Biochemist: The target is the VapC9 PIN-like domain-containing protein from Nitrosopumilaceae: MARVVCDTSFLIHLATRRIHNIDSLEAEVGQVRFAVPLQVVSELRGLRRDPARSAGAGAALERAAPMERIKIPGDTADGALAAHAGSGVIIATMDRGLKRRVREAGGSVMSFHGDRIVLETH

The starting design is a 63-residue minibinder: NEEEEEEDEEFFNQFSKKLLEAVLNEQRAYYADEAASDEPGAEEDAKTLARYIRSVKKILAKR

Structure prediction before any mutation:
């Protein structure tokens, strides 16, 4: 079982891309359990106020509806996720800066490569 | 290939017009970013995004 904590960028991608490899991914890493920080939910709700981003943010919120909500320490989604990464948790993100911070903290990154979800290892 | 394009169209046809327009804008922005990147997966991502943009534009043109 792999617990995967999602940021905003990943959830929008998850709602708007095809995924061709979910079965093979889970064969490799175990059952994937997505979780979403409260700060990420708040950020998505804020994006609903931007007309250009509202539809994508809405789709992401719908996709995240069955996911476990988690509380992690920190003021911003990115700061909270980077601080949390050192606990051996997989962080799912498309943000290059966050990927780097997660790797520097010793965590693992999951992201989309095209229409596949990939566990990126150091 | 034609099978991937047909699958993409089936997937995106289920999206509302408003969602497709938002997706297209994001796909264009991500395409530009990934095309300029040398990170692992960026080339694959750019190719997929170009395919998606083509499919979404085709669907929007029919609506």
């Amino acid at each position: 079982m792999a617990r995967v904590v999602c940021d905003t960028s990943f959830l929008i991608h998850l709602a708007t891309r095809r995924i061709h490899n979910i079965d093979s991914l889970e064969a490799e890493v175990g059952q994937v359990r997505f979780a979403v920080p409260l700060q990420v939910v708040s950020e998505l709700r804020g994006l609903r106020r931007d007309p250009a981003r509202s539809a994508g943010a809405g789709a992401a919120l719908e996709r995240a509806a069955p996911m476990e909500r988690i509380k992690i320490p920190g003021d911003t989604a990115d700061g909270a996720l980077a601080a949390h990464a050192g606990s051996g948790v997989i962080i799912a993100t498309m943000d290059r800066g966050l990927k780097r911070r997660v790797r520097e903290a010793g965590g693992s990154v999951m992201s989309f490569h095209g229409d596949r979800i990939v566990l990126e290892t150091h | 290939n034609e099978e991937e394009e047909e699958e993409d169209e089936e997937f995106f046809n289920q999206f509302s017009k408003k969602l497709l327009e938002a997706v297209l804008n994001e796909q264009r922005a991500y395409y530009a970013d990934e095309a300029a990147s040398d990170e692992p997966g960026a080339e694959e991502d750019a190719k997929t995004l170009a395919r998606y943009i083509r499919s979404v534009k085709k669907i929007l043109a029919k609506r």

What is the site like?

Structural biologist: It is rich in arginine. The target offers a helix bearing I12, H13 and T16, a loop with R17, R18 and H20, a stretch from F112 to R116, and R96 on another helix. All structures and binding effects here are computed predictions, not measurements.

Biochemist: Binder F11 rests against target T16, R17 and R18, T48 against G114, and L49 grazes R17. Would F11E+T48L+L49Q hurt binding?

Structural biologist: Yes, it's predicted to hurt badly, and no reliable pose emerges. Losing the aromatic cover over that loop may matter, but the three effects can't be separated.

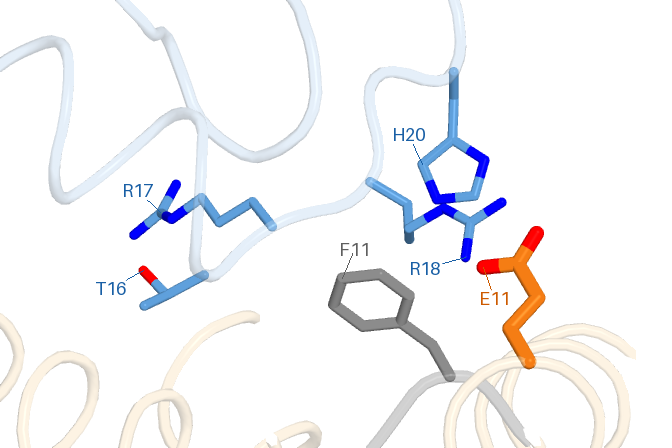
F11E beside target T16, R17, R18 and H20, with the old side chain gray, the new one orange and target residues blue. Each close-up shows one of several predicted models, with close polar atoms joined by dashes; only those that persist from model to model count as bonds in the text.

Biochemist: Binder L19 lies on target A55 and A59, while D45 forms a salt bridge with R17 and a hydrogen bond to the G114 backbone. Would L19W+D45E disrupt binding?

Structural biologist: Yes, predicted binding is disrupted, with the placement uncertain. Both side chains grow, so either might overfill its space.

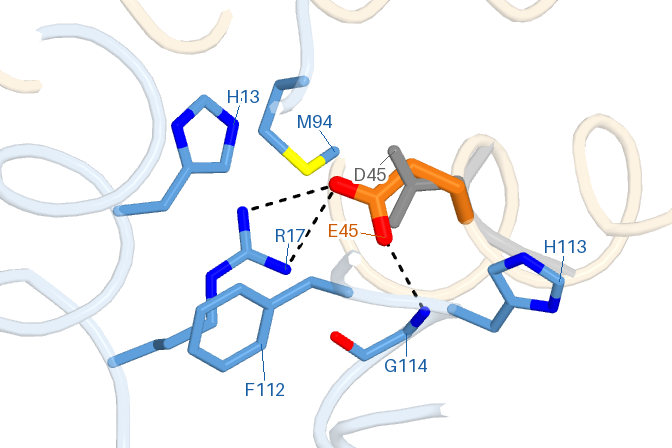
D45E near target R17, F112, H113 and G114.

Biochemist: Say we make K18L+D45H, changing that aspartate and a binder lysine that brushes target A55. Gain, loss or no real change?

Structural biologist: A large predicted loss, without a trustworthy pose. Histidine gives up the charge pairing with target R17 and adds bulk, though K18L could also contribute.

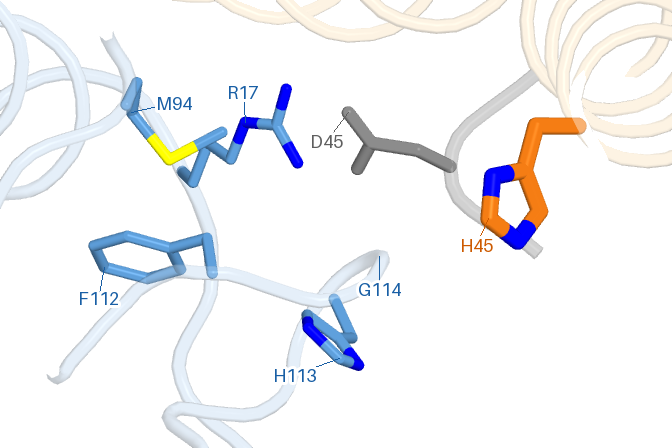
D45H, laid onto the earlier pose, near target R17, H113 and G114.

Biochemist: Binder F12 just reaches target T16, and Y30 sits against H13. How does F12Y+Y30W fare against the starting design?

Structural biologist: It fares better in the prediction and becomes the current lead. Y12 hydrogen-bonds to the target's T16 backbone, and W30 keeps the contact with H13. The added hydroxyl, the broader ring or both could be responsible.

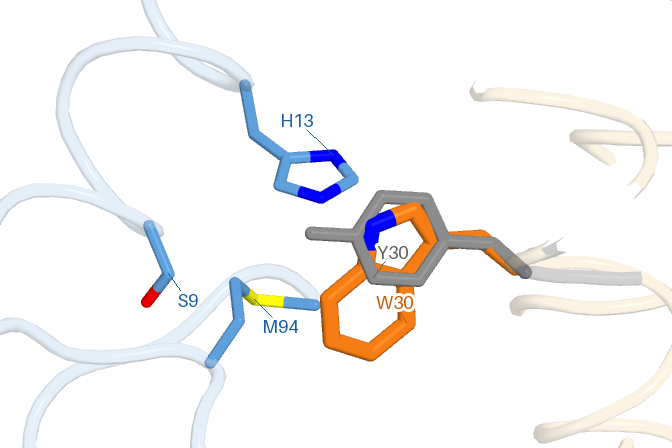
Y30W beside target S9, H13 and M94.

Biochemist: In that lead, binder E4 pairs with target R18, hydrogen-bonds to H20 and lies near the like-charged D115. Does E4W compromise recognition?

Structural biologist: Yes, predicted recognition suffers. W4 finds no lasting contact and the binder shifts. Its E5 and D8 pick up the lost partners, but E26 and D45 lose salt bridges to target R53 and R17. A bulky ring probably suits this polar edge poorly.

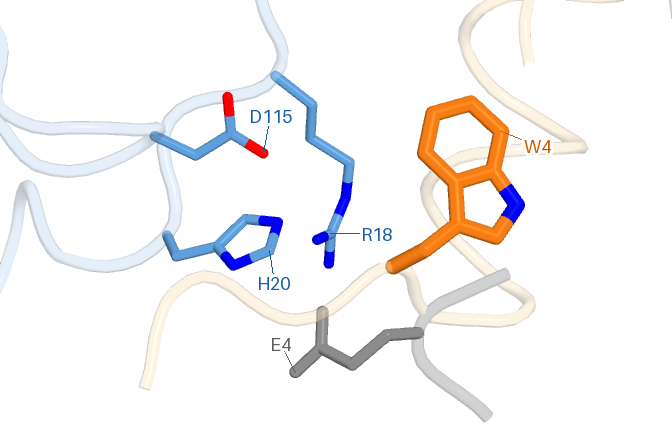
E4W near target R18, H20 and D115.

Biochemist: Binder P40 and E44 skim target H113, with E44 also near G114 and R116. Y52 leans on R17 and hydrogen-bonds to the R18 backbone. Would P40Y+E44S+Y52W hurt?

Structural biologist: Yes, it's expected to hurt greatly, and the model can't place the binder with confidence. Two larger rings might crowd the interface, but no culprit is isolated.

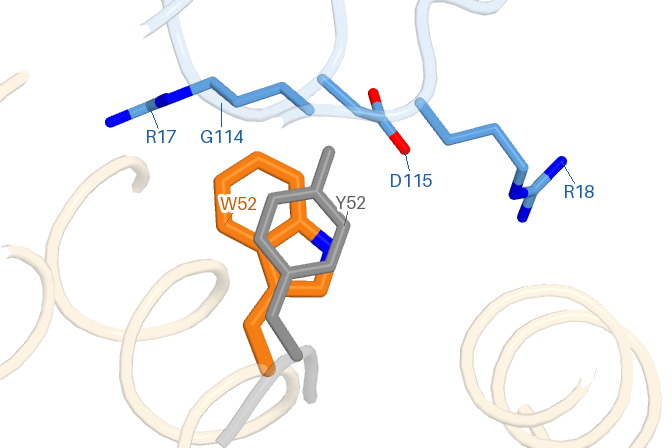
Y52W near target R17, R18, G114 and D115.

Biochemist: Would F15E+E44L disrupt binding? It changes that same glutamate, plus binder F15, which covers target T16.

Structural biologist: Yes, severely in the prediction, leaving no dependable pose. Plausibly, a charge is a poor replacement for the ring over target T16, and leucine a poor neighbor for R116.

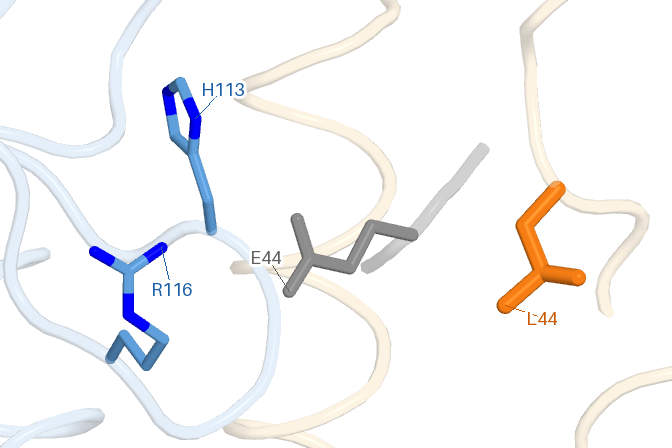
E44L, laid onto the earlier pose, near target H113 and R116.

Biochemist: Binder F15 touches target T16, W30 touches H13, and S37 hydrogen-bonds to R96. With F15K+W30L+S37R, gain, loss or no change?

Structural biologist: A heavy computed loss, with no convincing pose. Two aromatic contacts go, and positive charge arrives near an already positive surface. Any of these could be costly.

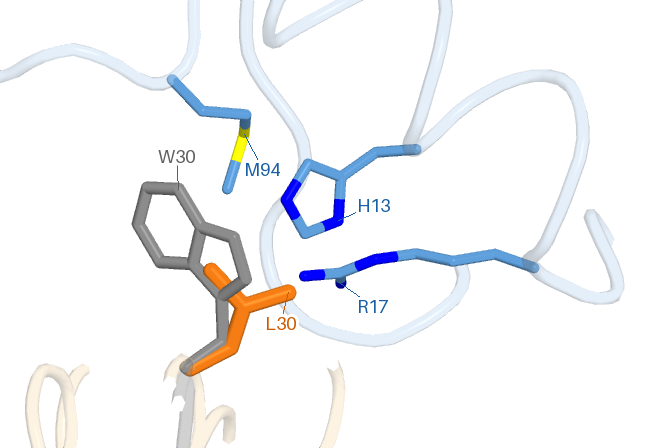
W30L, laid onto the earlier pose, near target H13, R17 and M94.

Biochemist: Binder D45 still holds target R17 and the G114 backbone. How does D45N compare with the current lead?

Structural biologist: It's predicted to fare better, and takes over as lead. N45 hydrogen-bonds to target R17 and the backbones of both F112 and G114, and nestles against H113. Asparagine is about aspartate's size but donates hydrogen bonds as well as accepting them, which likely outweighs the lost salt bridge. Elsewhere, binder E39 gains a salt bridge to target R103.

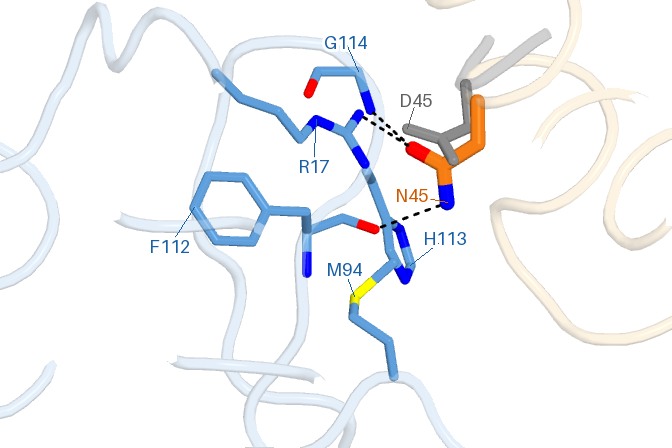
D45N among target R17, M94, F112, H113 and G114.

Biochemist: Binder E4 now only grazes target R18. Does E4Q compromise recognition?

Structural biologist: No, predicted recognition is essentially unaffected, so the lead keeps E4. Glutamine makes the same glancing contact, suggesting that this charge contributes little.

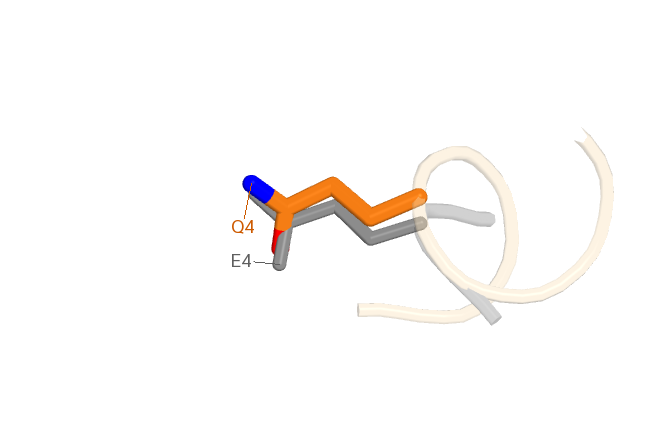
E4Q, with no target residue close enough to be drawn.

Biochemist: Binder E26 pairs with target R53, E34 brushes M94, and R51 pairs with D115 while lying near R18. Would E26F+E34K+R51T hurt?

Structural biologist: Yes, it's predicted to hurt a great deal, and the pose is unresolved. Both salt bridges are removed and a lysine is added, so blame can't be assigned.

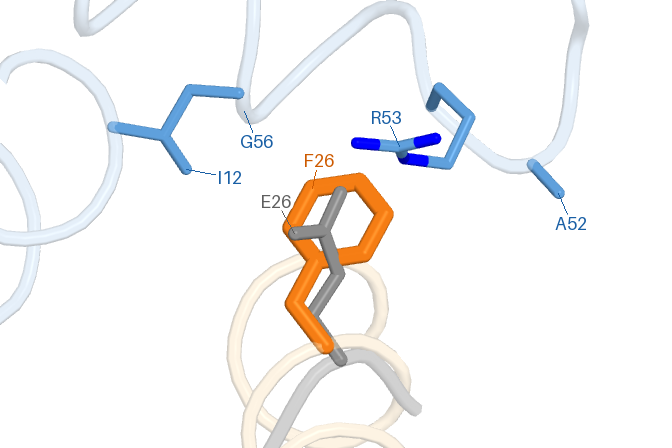
E26F, laid onto the earlier pose, near target I12, R53 and G56.

Biochemist: Binder E39 lies against target R96 and pairs with R103, though E120 is nearby. Would E39K disrupt binding?

Structural biologist: Yes, modelled binding falls sharply, and no credible pose remains. This substitution acts alone, and the likely cause is repulsion between lysine and the target's cluster of basic residues.

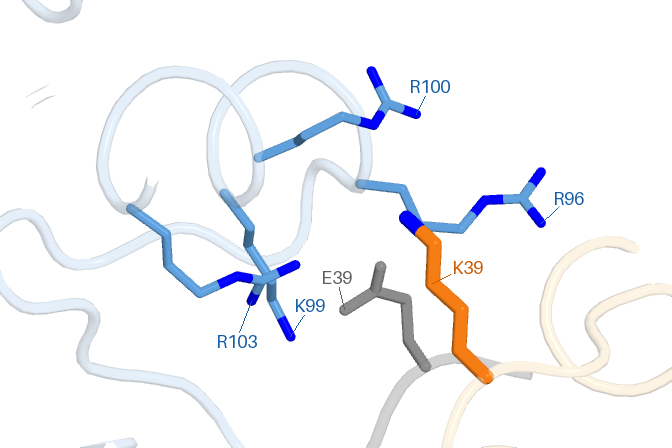
E39K, laid onto the earlier pose, near target R96, K99, R100 and R103.

Biochemist: Binder D8 and E26 pair with target R18 and R53, and N45 links R17 to the F112–G114 stretch. Is D8N+E26L+N45S a gain, a loss or neutral?

Structural biologist: A large predicted loss. N8 hydrogen-bonds to target R18 without the charge pairing, L26 settles on H13, and S45 keeps only the G114 bond. Binder W30 also changes neighbors. The thinner network at 45 is a plausible cause, though untested alone.

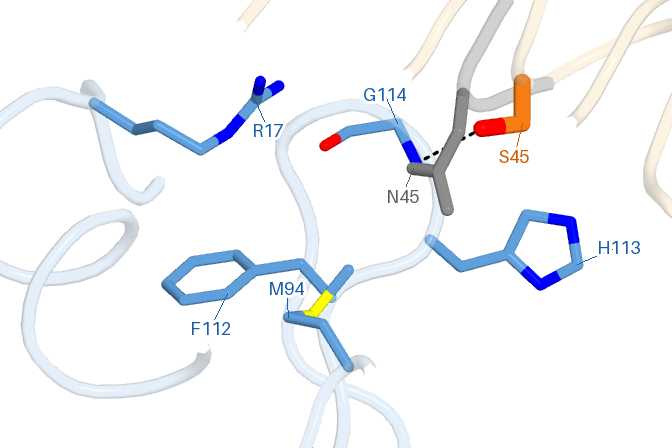
N45S near target R17, F112, H113 and G114.

Biochemist: Binder E39 contacts target R96 and R103, while Y52 lies on R17 and hydrogen-bonds to D115 and the R18 backbone. How does E39D+Y52Q fare?

Structural biologist: Better, by the prediction, and it's the new lead. D39 stays against target R96 and pairs with K99 instead of R103. Q52 retains just the D115 bond. Keeping an acid at 39 suits that basic patch, but the contacts don't explain the gain.

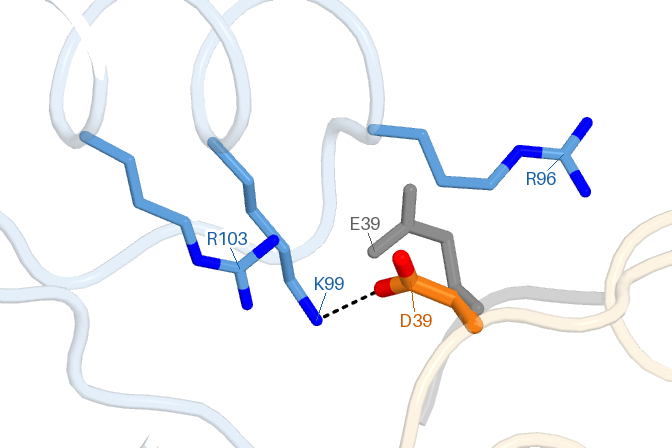
E39D near target R96, K99 and R103.

Biochemist: Binder E4 skims target R18, E26 pairs with R53, and A29 has no steady partner. Does E4D+E26L+A29E compromise recognition?

Structural biologist: No, predicted recognition improves, and all three carry forward. D4 sits near the target's like-charged D115, L26 grazes I12, and E29 makes no stable contact, none of which explains it. Binder D39 switches its salt bridge from target K99 to R96, which may help. Evidently the R53 bridge is dispensable here.

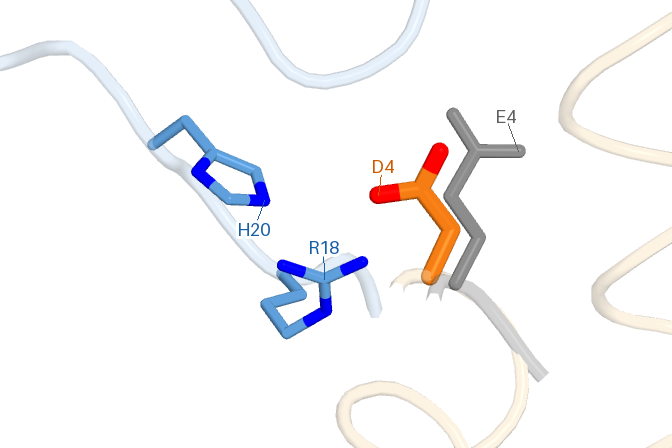
E4D near target R18 and H20.

Biochemist: Binder D8 pairs with target R18, F11 covers T16 through R18, and P40 brushes H113 and E120. Would D8Q+F11W+P40L hurt?

Structural biologist: Yes, it's predicted to hurt. W11 covers the same residues and L40 rests on target H113, but Q8 hardly reaches R18, and binder E7 stops packing against it. A looser grip on that arginine may be the reason.

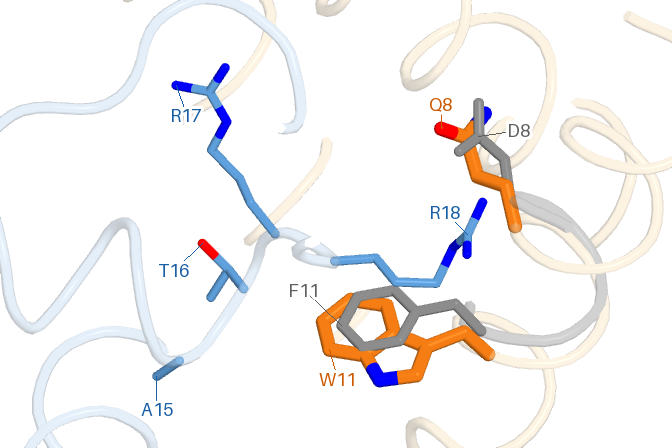
F11W and D8Q near target A15, T16, R17 and R18.

Biochemist: Binder N45 still bonds to target R17 and the F112 and G114 backbones. Would N45Y disrupt binding?

Structural biologist: Yes, predicted binding is badly disrupted. Y45 hydrogen-bonds to target H13 and R17 and presses on R17, M94 and G114, but the backbone bonds vanish, as does binder D33's salt bridge to target R96. The ring probably can't reproduce the fit of a compact amide.

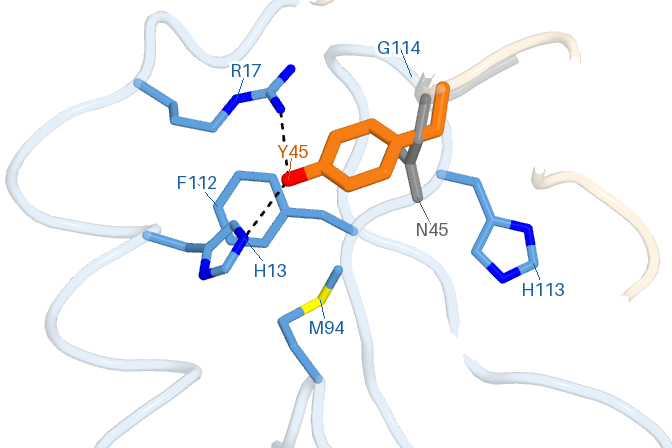
N45Y among target H13, R17, M94, F112, H113 and G114.

Biochemist: Which design comes out best overall?

Structural biologist: The mutant carrying E4D+F12Y+E26L+A29E+Y30W+E39D+N45 in place of D45, together with Y52Q. It is predicted to bind far better than the start, with a confidently modelled interface: NEEDEEEDEEFYNQFSKKLLEAVLNLQREWYADEAASDDPGAEENAKTLARQIRSVKKILAKR

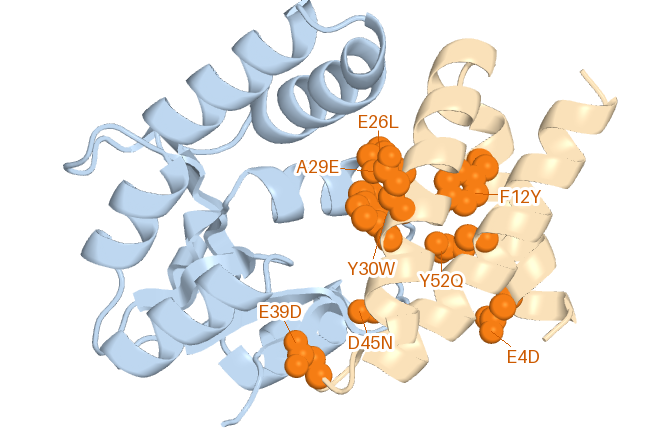
The final complex, with the target pale blue, the binder pale orange and side chains that differ from the start as orange spheres.

Biochemist: So what does this target want from a binder?

Structural biologist: The predictions favor nonpolar contacts at the center and acids facing the arginines. Binder F11, F15 and V23 gather around target T16, Y12 bonds to its backbone, W30 covers I12, H13 and R17, and L19 meets A55 and A59. Around them, binder E7 and D8 pair with target R18, D33 and D39 with R96, and E44 with R116, while R51 supplies the opposite charge for D115.

The clearest preferences come from single substitutions. Binder position 45 favors asparagine, compact and able to bond to both target R17 and the F112 and G114 backbones, and position 39 favors an acid over lysine. Avoid tyrosine at 45, positive charge at 39 and tryptophan at 4, where smaller polar residues are tolerated. Charges at 11 or 15 also look unfavorable, though that evidence comes only from combined substitutions.